Nanobody design against a Kaiserbacteria toxin-antitoxin repressor

The target is a protein from Candidatus Kaiserbacteria annotated as the cytotoxic translational repressor of a toxin-antitoxin stability system, possibly just one domain of it. The site is mostly beta strand, with adjoining loops and a short stretch of helix. All structures and binding outcomes here are computed, and none has been checked by experiment.

Target sequence: MEWTFFFSQQAEKFLAHRHLPDTFAIEPVRRAIQKLMGEVVAVDLRKTSGKWVNCYRVRTGKVRVIFSINFERYHVLIEVVDNRGSVYR

The binder is a 125-residue nanobody, numbered sequentially along its chain instead of by an antibody scheme.

Starting sequence: QVQLVESGGGVVQPGRSLRLSCAASGSISNIISMGWYRQAPGKQRELVASIVTINGKTNYADSVKGRFTISRDNSKNTMYLQMNSLKPEDTAVYYCYAEKLYDDGGYLNSAYDYWGQGTQVTVSS

Folding the sequences together gives this model.
């Protein structure tokens, strides 16, 4: 099965500004998906709240990715890619 | 804001074919996926087939793989479900859906599903 990833304008701008490929965000999210599906994967994954209710957060180094998943349709909405500590503003 | 109109349902014998259509109108920009769910009496609505609008990738329920084909006419806002080799187990109300993303300050958390009214498919001897 193949996951499709959609990026918010914020996420696209962050990656473009830092000259980072989409895989920079996709890779940690793929690991998060494996963990959510019951595999044993070492990943810093949390559910979010407030504005980002129904989303998950994954961290890789000093970067965070906030995303949501549709498990029926196999797609992911990547909402935020940012540096640690800025997302809740 | 998005209106979906299904057509093509009916009563057919096992082994026969039907083609469902779903025409989308209204505020149709930023639809990211379309597809079909079905609901048989006493069962939960289940995904049958979906298509991602930007790249044409499709997903099918295991129970319909090899028999059903979803397609989309890029010049029209119309989606089709070709249902071949129909079985009594395919009897259900078929609903088309469209998933639209709204720009909410550059974020995607405003994704919404729009649904048609449904079309009955009955496969019976």

Each mutant is made from the running best, initially the starting design, and compared with it.

The first mutant is Ile54→Ser in the binder's CDR2, where the isoleucine only grazes target Phe6. The predicted interaction with the target is about the same, and the running best stays. Ser54 has no consistent target contact, but the isoleucine probably has little to lose in this design.

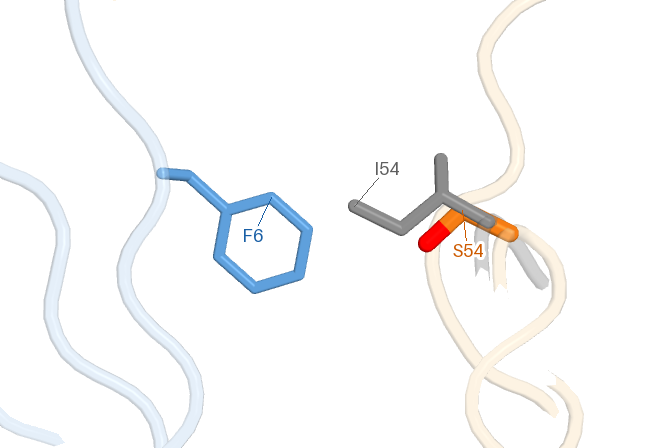
Ile54→Ser beside target Phe6, with the old side chain in gray, the new one in orange and target residues in blue. The close-ups each come from a single predicted structure, whose polar contacts are dashed; only those that persist from model to model count as bonds in the text.

Ser33→Glu changes a CDR1 residue at the fringe of target Arg73. Predicted affinity falls far below that of the running best. The mutant has no reliable bound pose, so its contacts cannot be read. A glutamate near an arginine looks attractive, but there may be no room for the longer side chain.

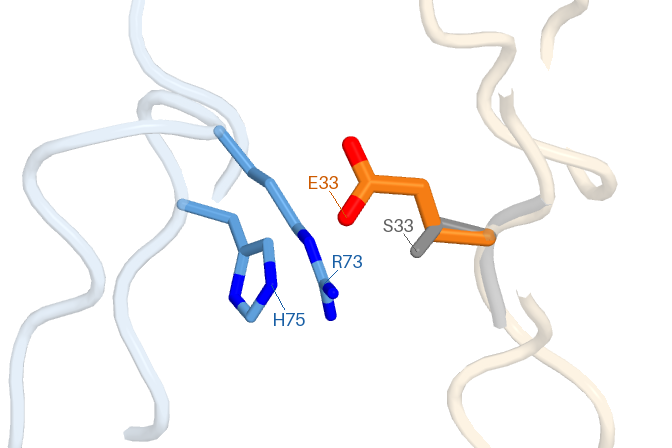
Ser33→Glu overlaid on the earlier pose, with target Arg73 and His75.

Ile32→Pro replaces a CDR1 side chain that rests against target Phe6. With proline installed, the nanobody is expected to be a far weaker binder. No dependable pose emerges. Proline has less reach and restricts the backbone, so it may both give up the packing and distort the loop.

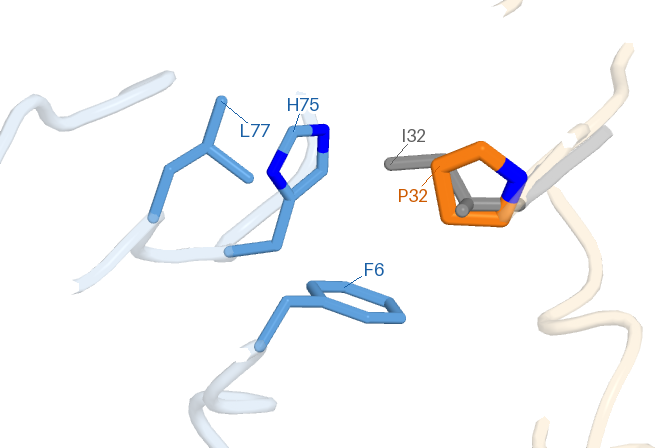
Ile32→Pro overlaid on the earlier pose, with target Phe6, His75 and Leu77.

Ile32→Arg puts a long, charged side chain in place of the same isoleucine on target Phe6. The swap is predicted to be unfavorable. The pose is again uncertain. Together with the proline result, this suggests that the aromatic ring is better served by a compact, branched hydrocarbon.

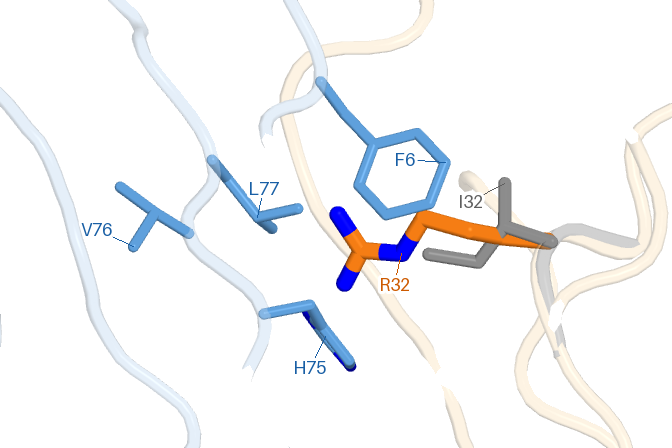
Ile32→Arg overlaid on the earlier pose, with target Phe6, His75, Val76 and Leu77.

Glu99→Ala and Leu108→Ile come together in CDR3. Glu99 forms a salt bridge with target Arg73 and a hydrogen bond with His75. Leu108 lies against target Phe7, Ser8, Leu77 and Glu79, and its backbone hydrogen-bonds to Glu79. In this mutant the modelled interaction is weakened, and no clear binding mode is found. Alanine cannot make the glutamate's polar bonds, and isoleucine branches closer to the backbone than leucine, so either swap could be responsible.

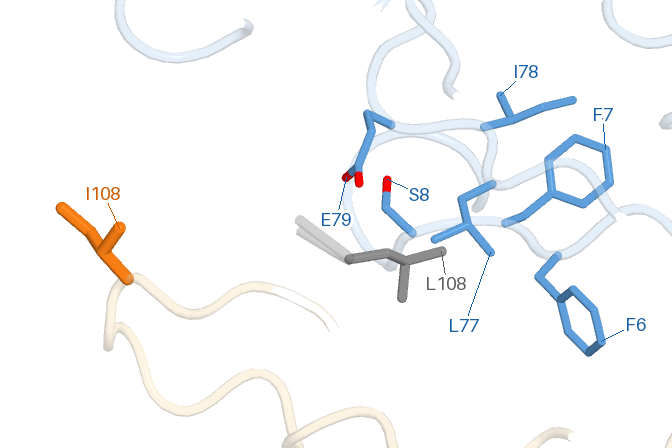
Leu108→Ile overlaid on the earlier pose, with target Phe6, Phe7, Ser8, Leu77 and Glu79.

The next mutant pairs Ile32→Tyr, at the contact with target Phe6, with Tyr107→Glu, which replaces a CDR3 ring lying against target Gln10, Trp52 and Val80. Predicted affinity is greatly diminished, and the complex cannot be placed with confidence. Tyr32 may be too bulky, while Glu107 would bring a charge to a largely nonpolar patch near target Glu79. The two effects cannot be separated.

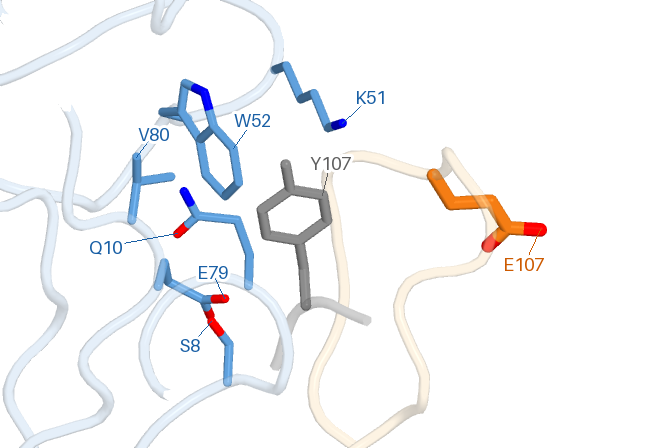
Tyr107→Glu overlaid on the earlier pose, with target Gln10, Lys51, Trp52, Glu79 and Val80.

Asp113→Glu lengthens a CDR3 residue that forms a salt bridge with target Arg73. The result is predicted to be a much poorer binder, with no trustworthy pose. Since the charge is unchanged, the likely problem is geometry: an extra methylene could carry the carboxylate past its best position.

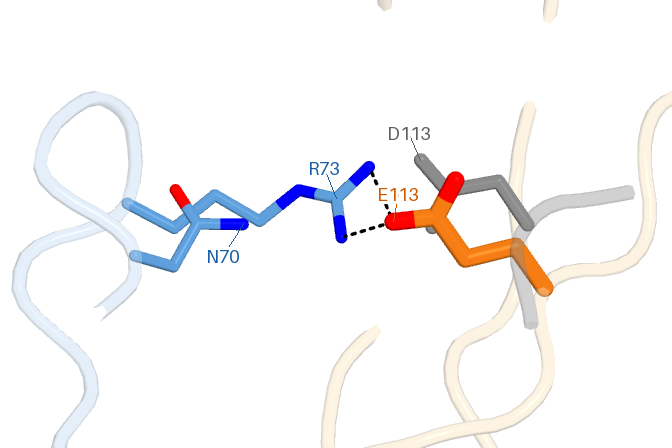
Asp113→Glu with target Asn70 and Arg73.

Tyr97→Phe and Leu108→Phe are both CDR3 swaps. Tyr97 leans on target Arg73 and hydrogen-bonds to it, and Leu108 covers target Phe7, Ser8, Leu77 and Glu79. The pair is computed to be favorable and becomes the running best. Phe97 loses the hydrogen bond but stays against Arg73. Phe108 keeps the leucine's contacts, including the backbone bond to Glu79, and also reaches Phe6. Elsewhere, binder Leu47 meets target Glu72 and binder Asn55 hydrogen-bonds to target Thr4. Fuller coverage of the strand surface is a plausible cause, though neither swap is tested alone.

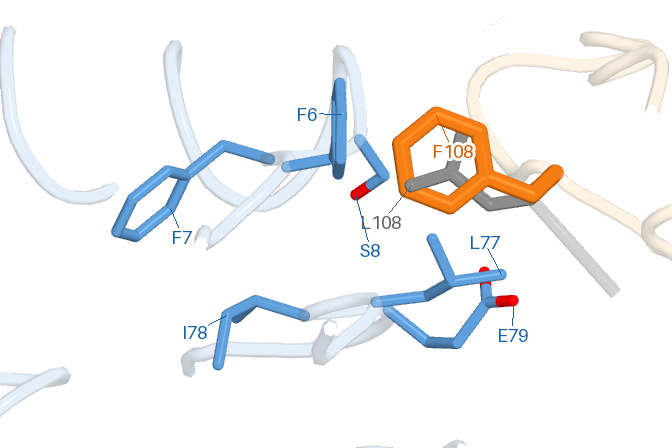
Leu108→Phe with target Phe6, Phe7, Ser8, Leu77 and Glu79.

Ser50→Asn alters a CDR2 residue that only brushes target Arg73. The predicted interaction is greatly weakened, and the mutant finds no convincing pose. As at position 33, a small serine near this arginine may occupy a space too tight for anything larger.

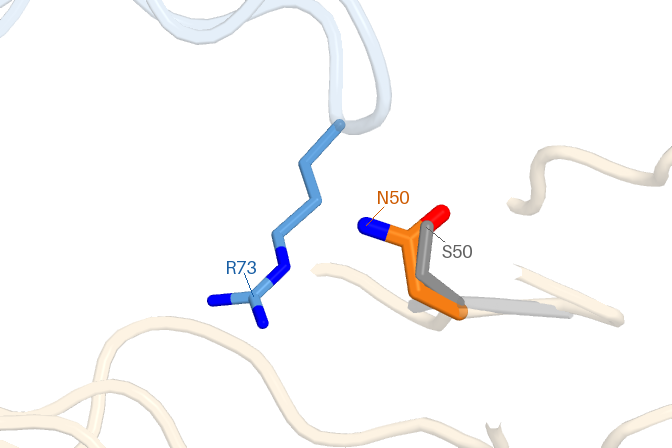
Ser50→Asn overlaid on the earlier pose, with target Arg73.

Glu99→Asp shortens the CDR3 acid that pairs with target Arg73 and both hydrogen-bonds to and rests on His75. Modelled affinity drops sharply from the running best. The pose is unresolved, but aspartate probably cannot reach both partners. Here and at position 113, the right charge seems to be insufficient without the right length.

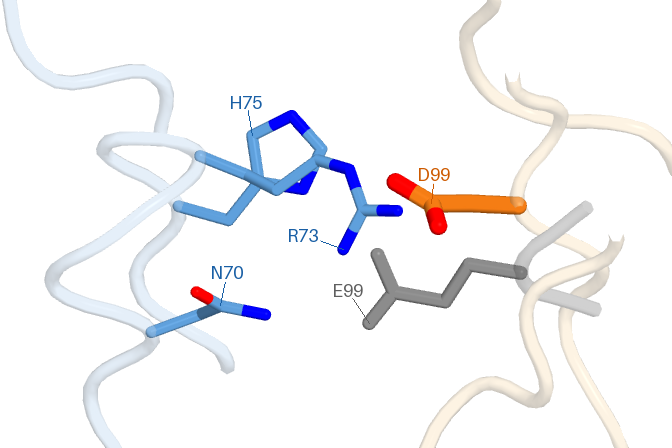
Glu99→Asp with target Asn70, Arg73 and His75.

Lys57→Asn, in CDR2, replaces a lysine that lies along target Glu2 and forms a salt bridge with it. With this swap the nanobody is predicted to be a better binder, and it becomes the running best. Asn57 hydrogen-bonds to Glu2, and binder Ile54 now settles against target Thr4. An exposed salt bridge from a flexible lysine is often worth little, and the shorter residue may let CDR2 sit closer.

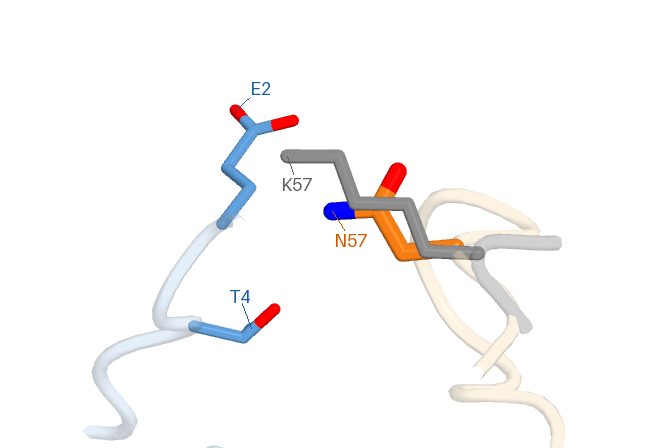
Lys57→Asn with target Glu2 and Thr4.

Gly106→His adds a side chain to a CDR3 residue whose backbone hydrogen-bonds to the backbone of target Gln9 and Gln10. The prediction is favorable, and the swap is carried forward. His106 keeps those bonds and adds a backbone hydrogen bond to target Ser8. Binder Tyr107 gains contact with target Lys51, and binder Asn59 shifts its hydrogen bond from the backbone of target Arg73 to that of Glu72. Because position 106 binds through its main chain, the benefit may come from steadying a flexible loop.

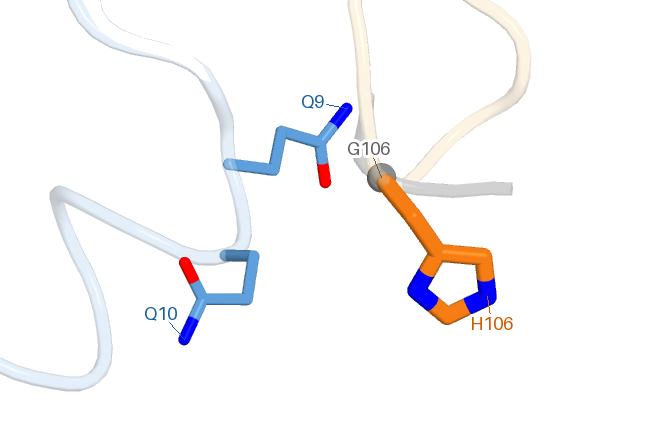
Gly106→His with target Gln9 and Gln10.

Ile32→Leu is next combined with Ile54→Ser. In the running best, Ile32 contacts target Phe6 and His75, and Ile54 contacts target Thr4 and Phe6. The computed interaction is much weaker in this mutant. Leu32 keeps Phe6 but loses His75, and Ser54 only skims Phe6. The bond from binder Asn55 to target Thr4 also disappears, as does the packing of binder Asn59 on target Met1 and of binder Glu99 on target Arg73. The pair seems to loosen the fit across the strands.

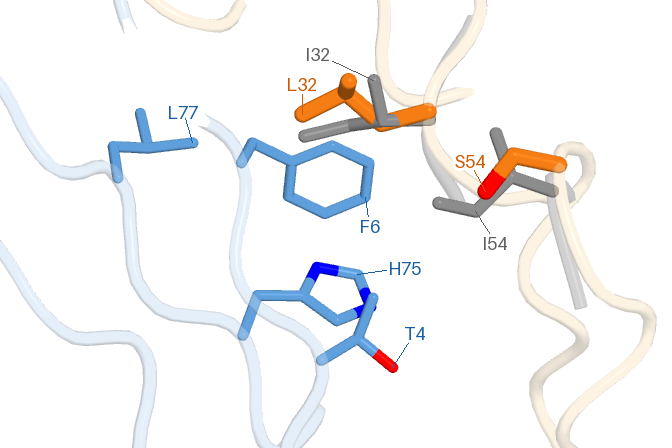
Ile32→Leu and Ile54→Ser with target Thr4, Phe6, His75 and Leu77.

Ile54→Ser is then made alone, removing the same isoleucine from target Thr4 and Phe6. Predicted affinity is lower than that of the running best. Ser54 hardly reaches either residue, and binder Asn109 loses its backbone bond to target Glu79. The swap was neutral in the starting design, so it probably costs something now because Ile54 has since become well packed. The drop is smaller than in the double mutant, which suggests that Leu32 does harm of its own there.

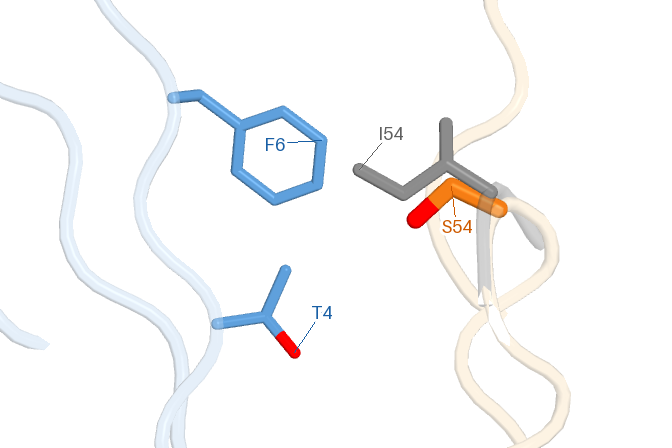
Ile54→Ser with target Thr4 and Phe6.

Ile54→Glu tries a longer, charged side chain in place of the isoleucine on target Thr4 and Phe6. This mutant is expected to be an inferior binder. Glu54 makes only glancing contact with Phe6, and binder Tyr107 and Asn109 lose their packing and backbone bond, respectively, with target Glu79. Like serine, glutamate probably lacks the nonpolar surface that this spot now rewards.

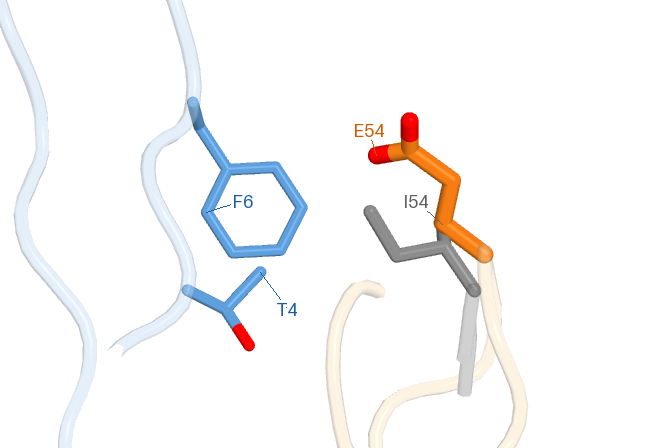
Ile54→Glu with target Thr4 and Phe6.

Val52→Ile in CDR2 comes with Ser110→Gly in CDR3. Val52 sits against target Thr4, while Ser110 is only loosely in touch with target Leu77 and Glu79. The combination is predicted to be favorable and becomes the running best. Ile52 keeps Thr4 and extends to target His75, and the backbone of Gly110 hydrogen-bonds to Glu79. The extra carbon may fill a gap, and glycine may let the loop turn toward the acid, but the share due to each is unknown.

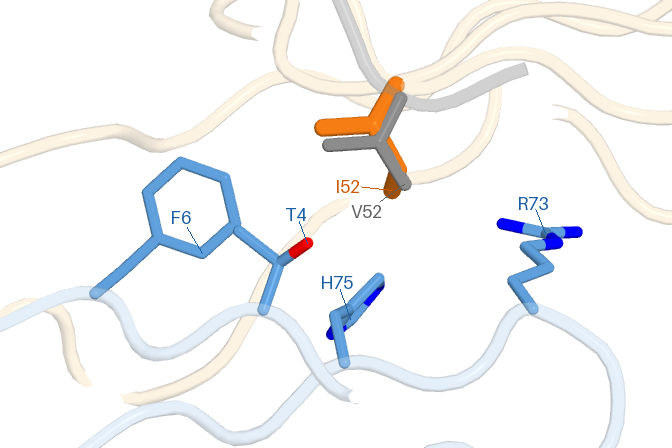
Val52→Ile with target Thr4, Phe6, Arg73 and His75.

Gly105→Glu changes a CDR3 residue in faint contact with target Gln9. The modelled interaction is weakened. Glu105 comes near Gln9 and target Lys13 without forming a salt bridge. Binder Asp103 loses its hydrogen bond to Gln9, binder Leu101 leaves target Phe6, and binder Tyr107 leaves target Lys51. These scattered losses suggest that the loop needs glycine here to hold its shape.

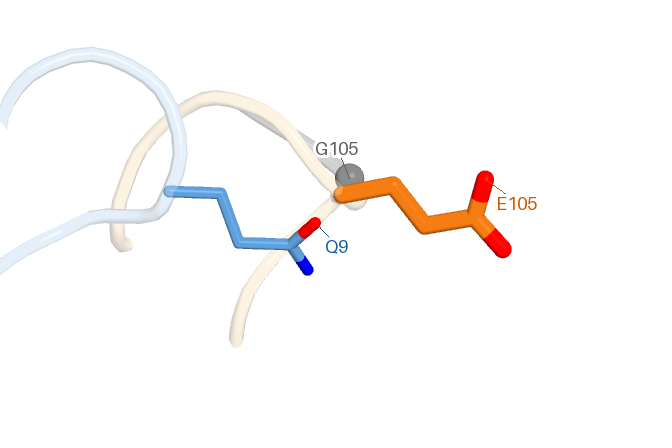
Gly105→Glu with target Gln9.

The best design overall carries Val52→Ile, Lys57→Asn, Tyr97→Phe, Gly106→His, Leu108→Phe and Ser110→Gly. It is predicted to bind far better than the starting design, and its interface is modelled with confidence.

Final sequence: QVQLVESGGGVVQPGRSLRLSCAASGSISNIISMGWYRQAPGKQRELVASIITINGNTNYADSVKGRFTISRDNSKNTMYLQMNSLKPEDTAVYYCFAEKLYDDGHYFNGAYDYWGQGTQVTVSS

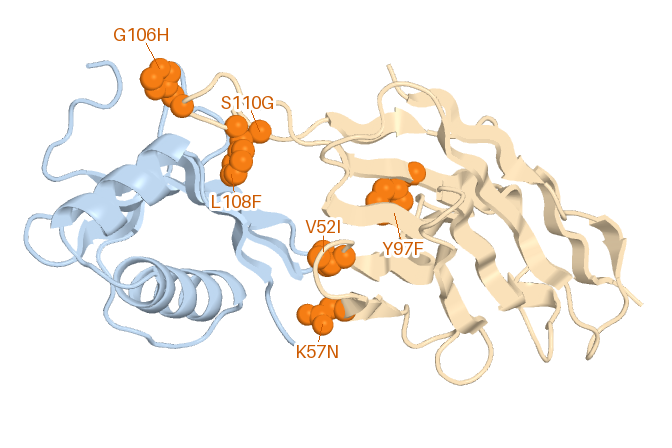
The whole final complex, with the target in pale blue, the binder in pale orange and side chains that differ from the start as orange spheres.

Against this target, the predictions favor nonpolar cover over the strand surface formed by target Thr4, Phe6, His75 and Leu77. In the best design, that comes from isoleucines at binder positions 32, 52 and 54, along with Leu101 and Phe108, while Tyr107 covers the neighboring patch at target Trp52 and Val80. At target Arg73, they favor acids of exact length, binder Glu99 and Asp113, with Tyr37 and Phe97 alongside and small serines at 33 and 50.

The favored CDR3 loop also binds through its backbone, from His106 to target Ser8, Gln9 and Gln10, and from residues 108 to 110 to target Glu79. Near target Glu2, a neutral asparagine at binder position 57 is preferred to lysine. The changes to avoid, by these predictions, are replacing Ile32, making a well-packed Ile54 polar, resizing either acid, enlarging the serines near Arg73, and putting glutamate in place of Gly105.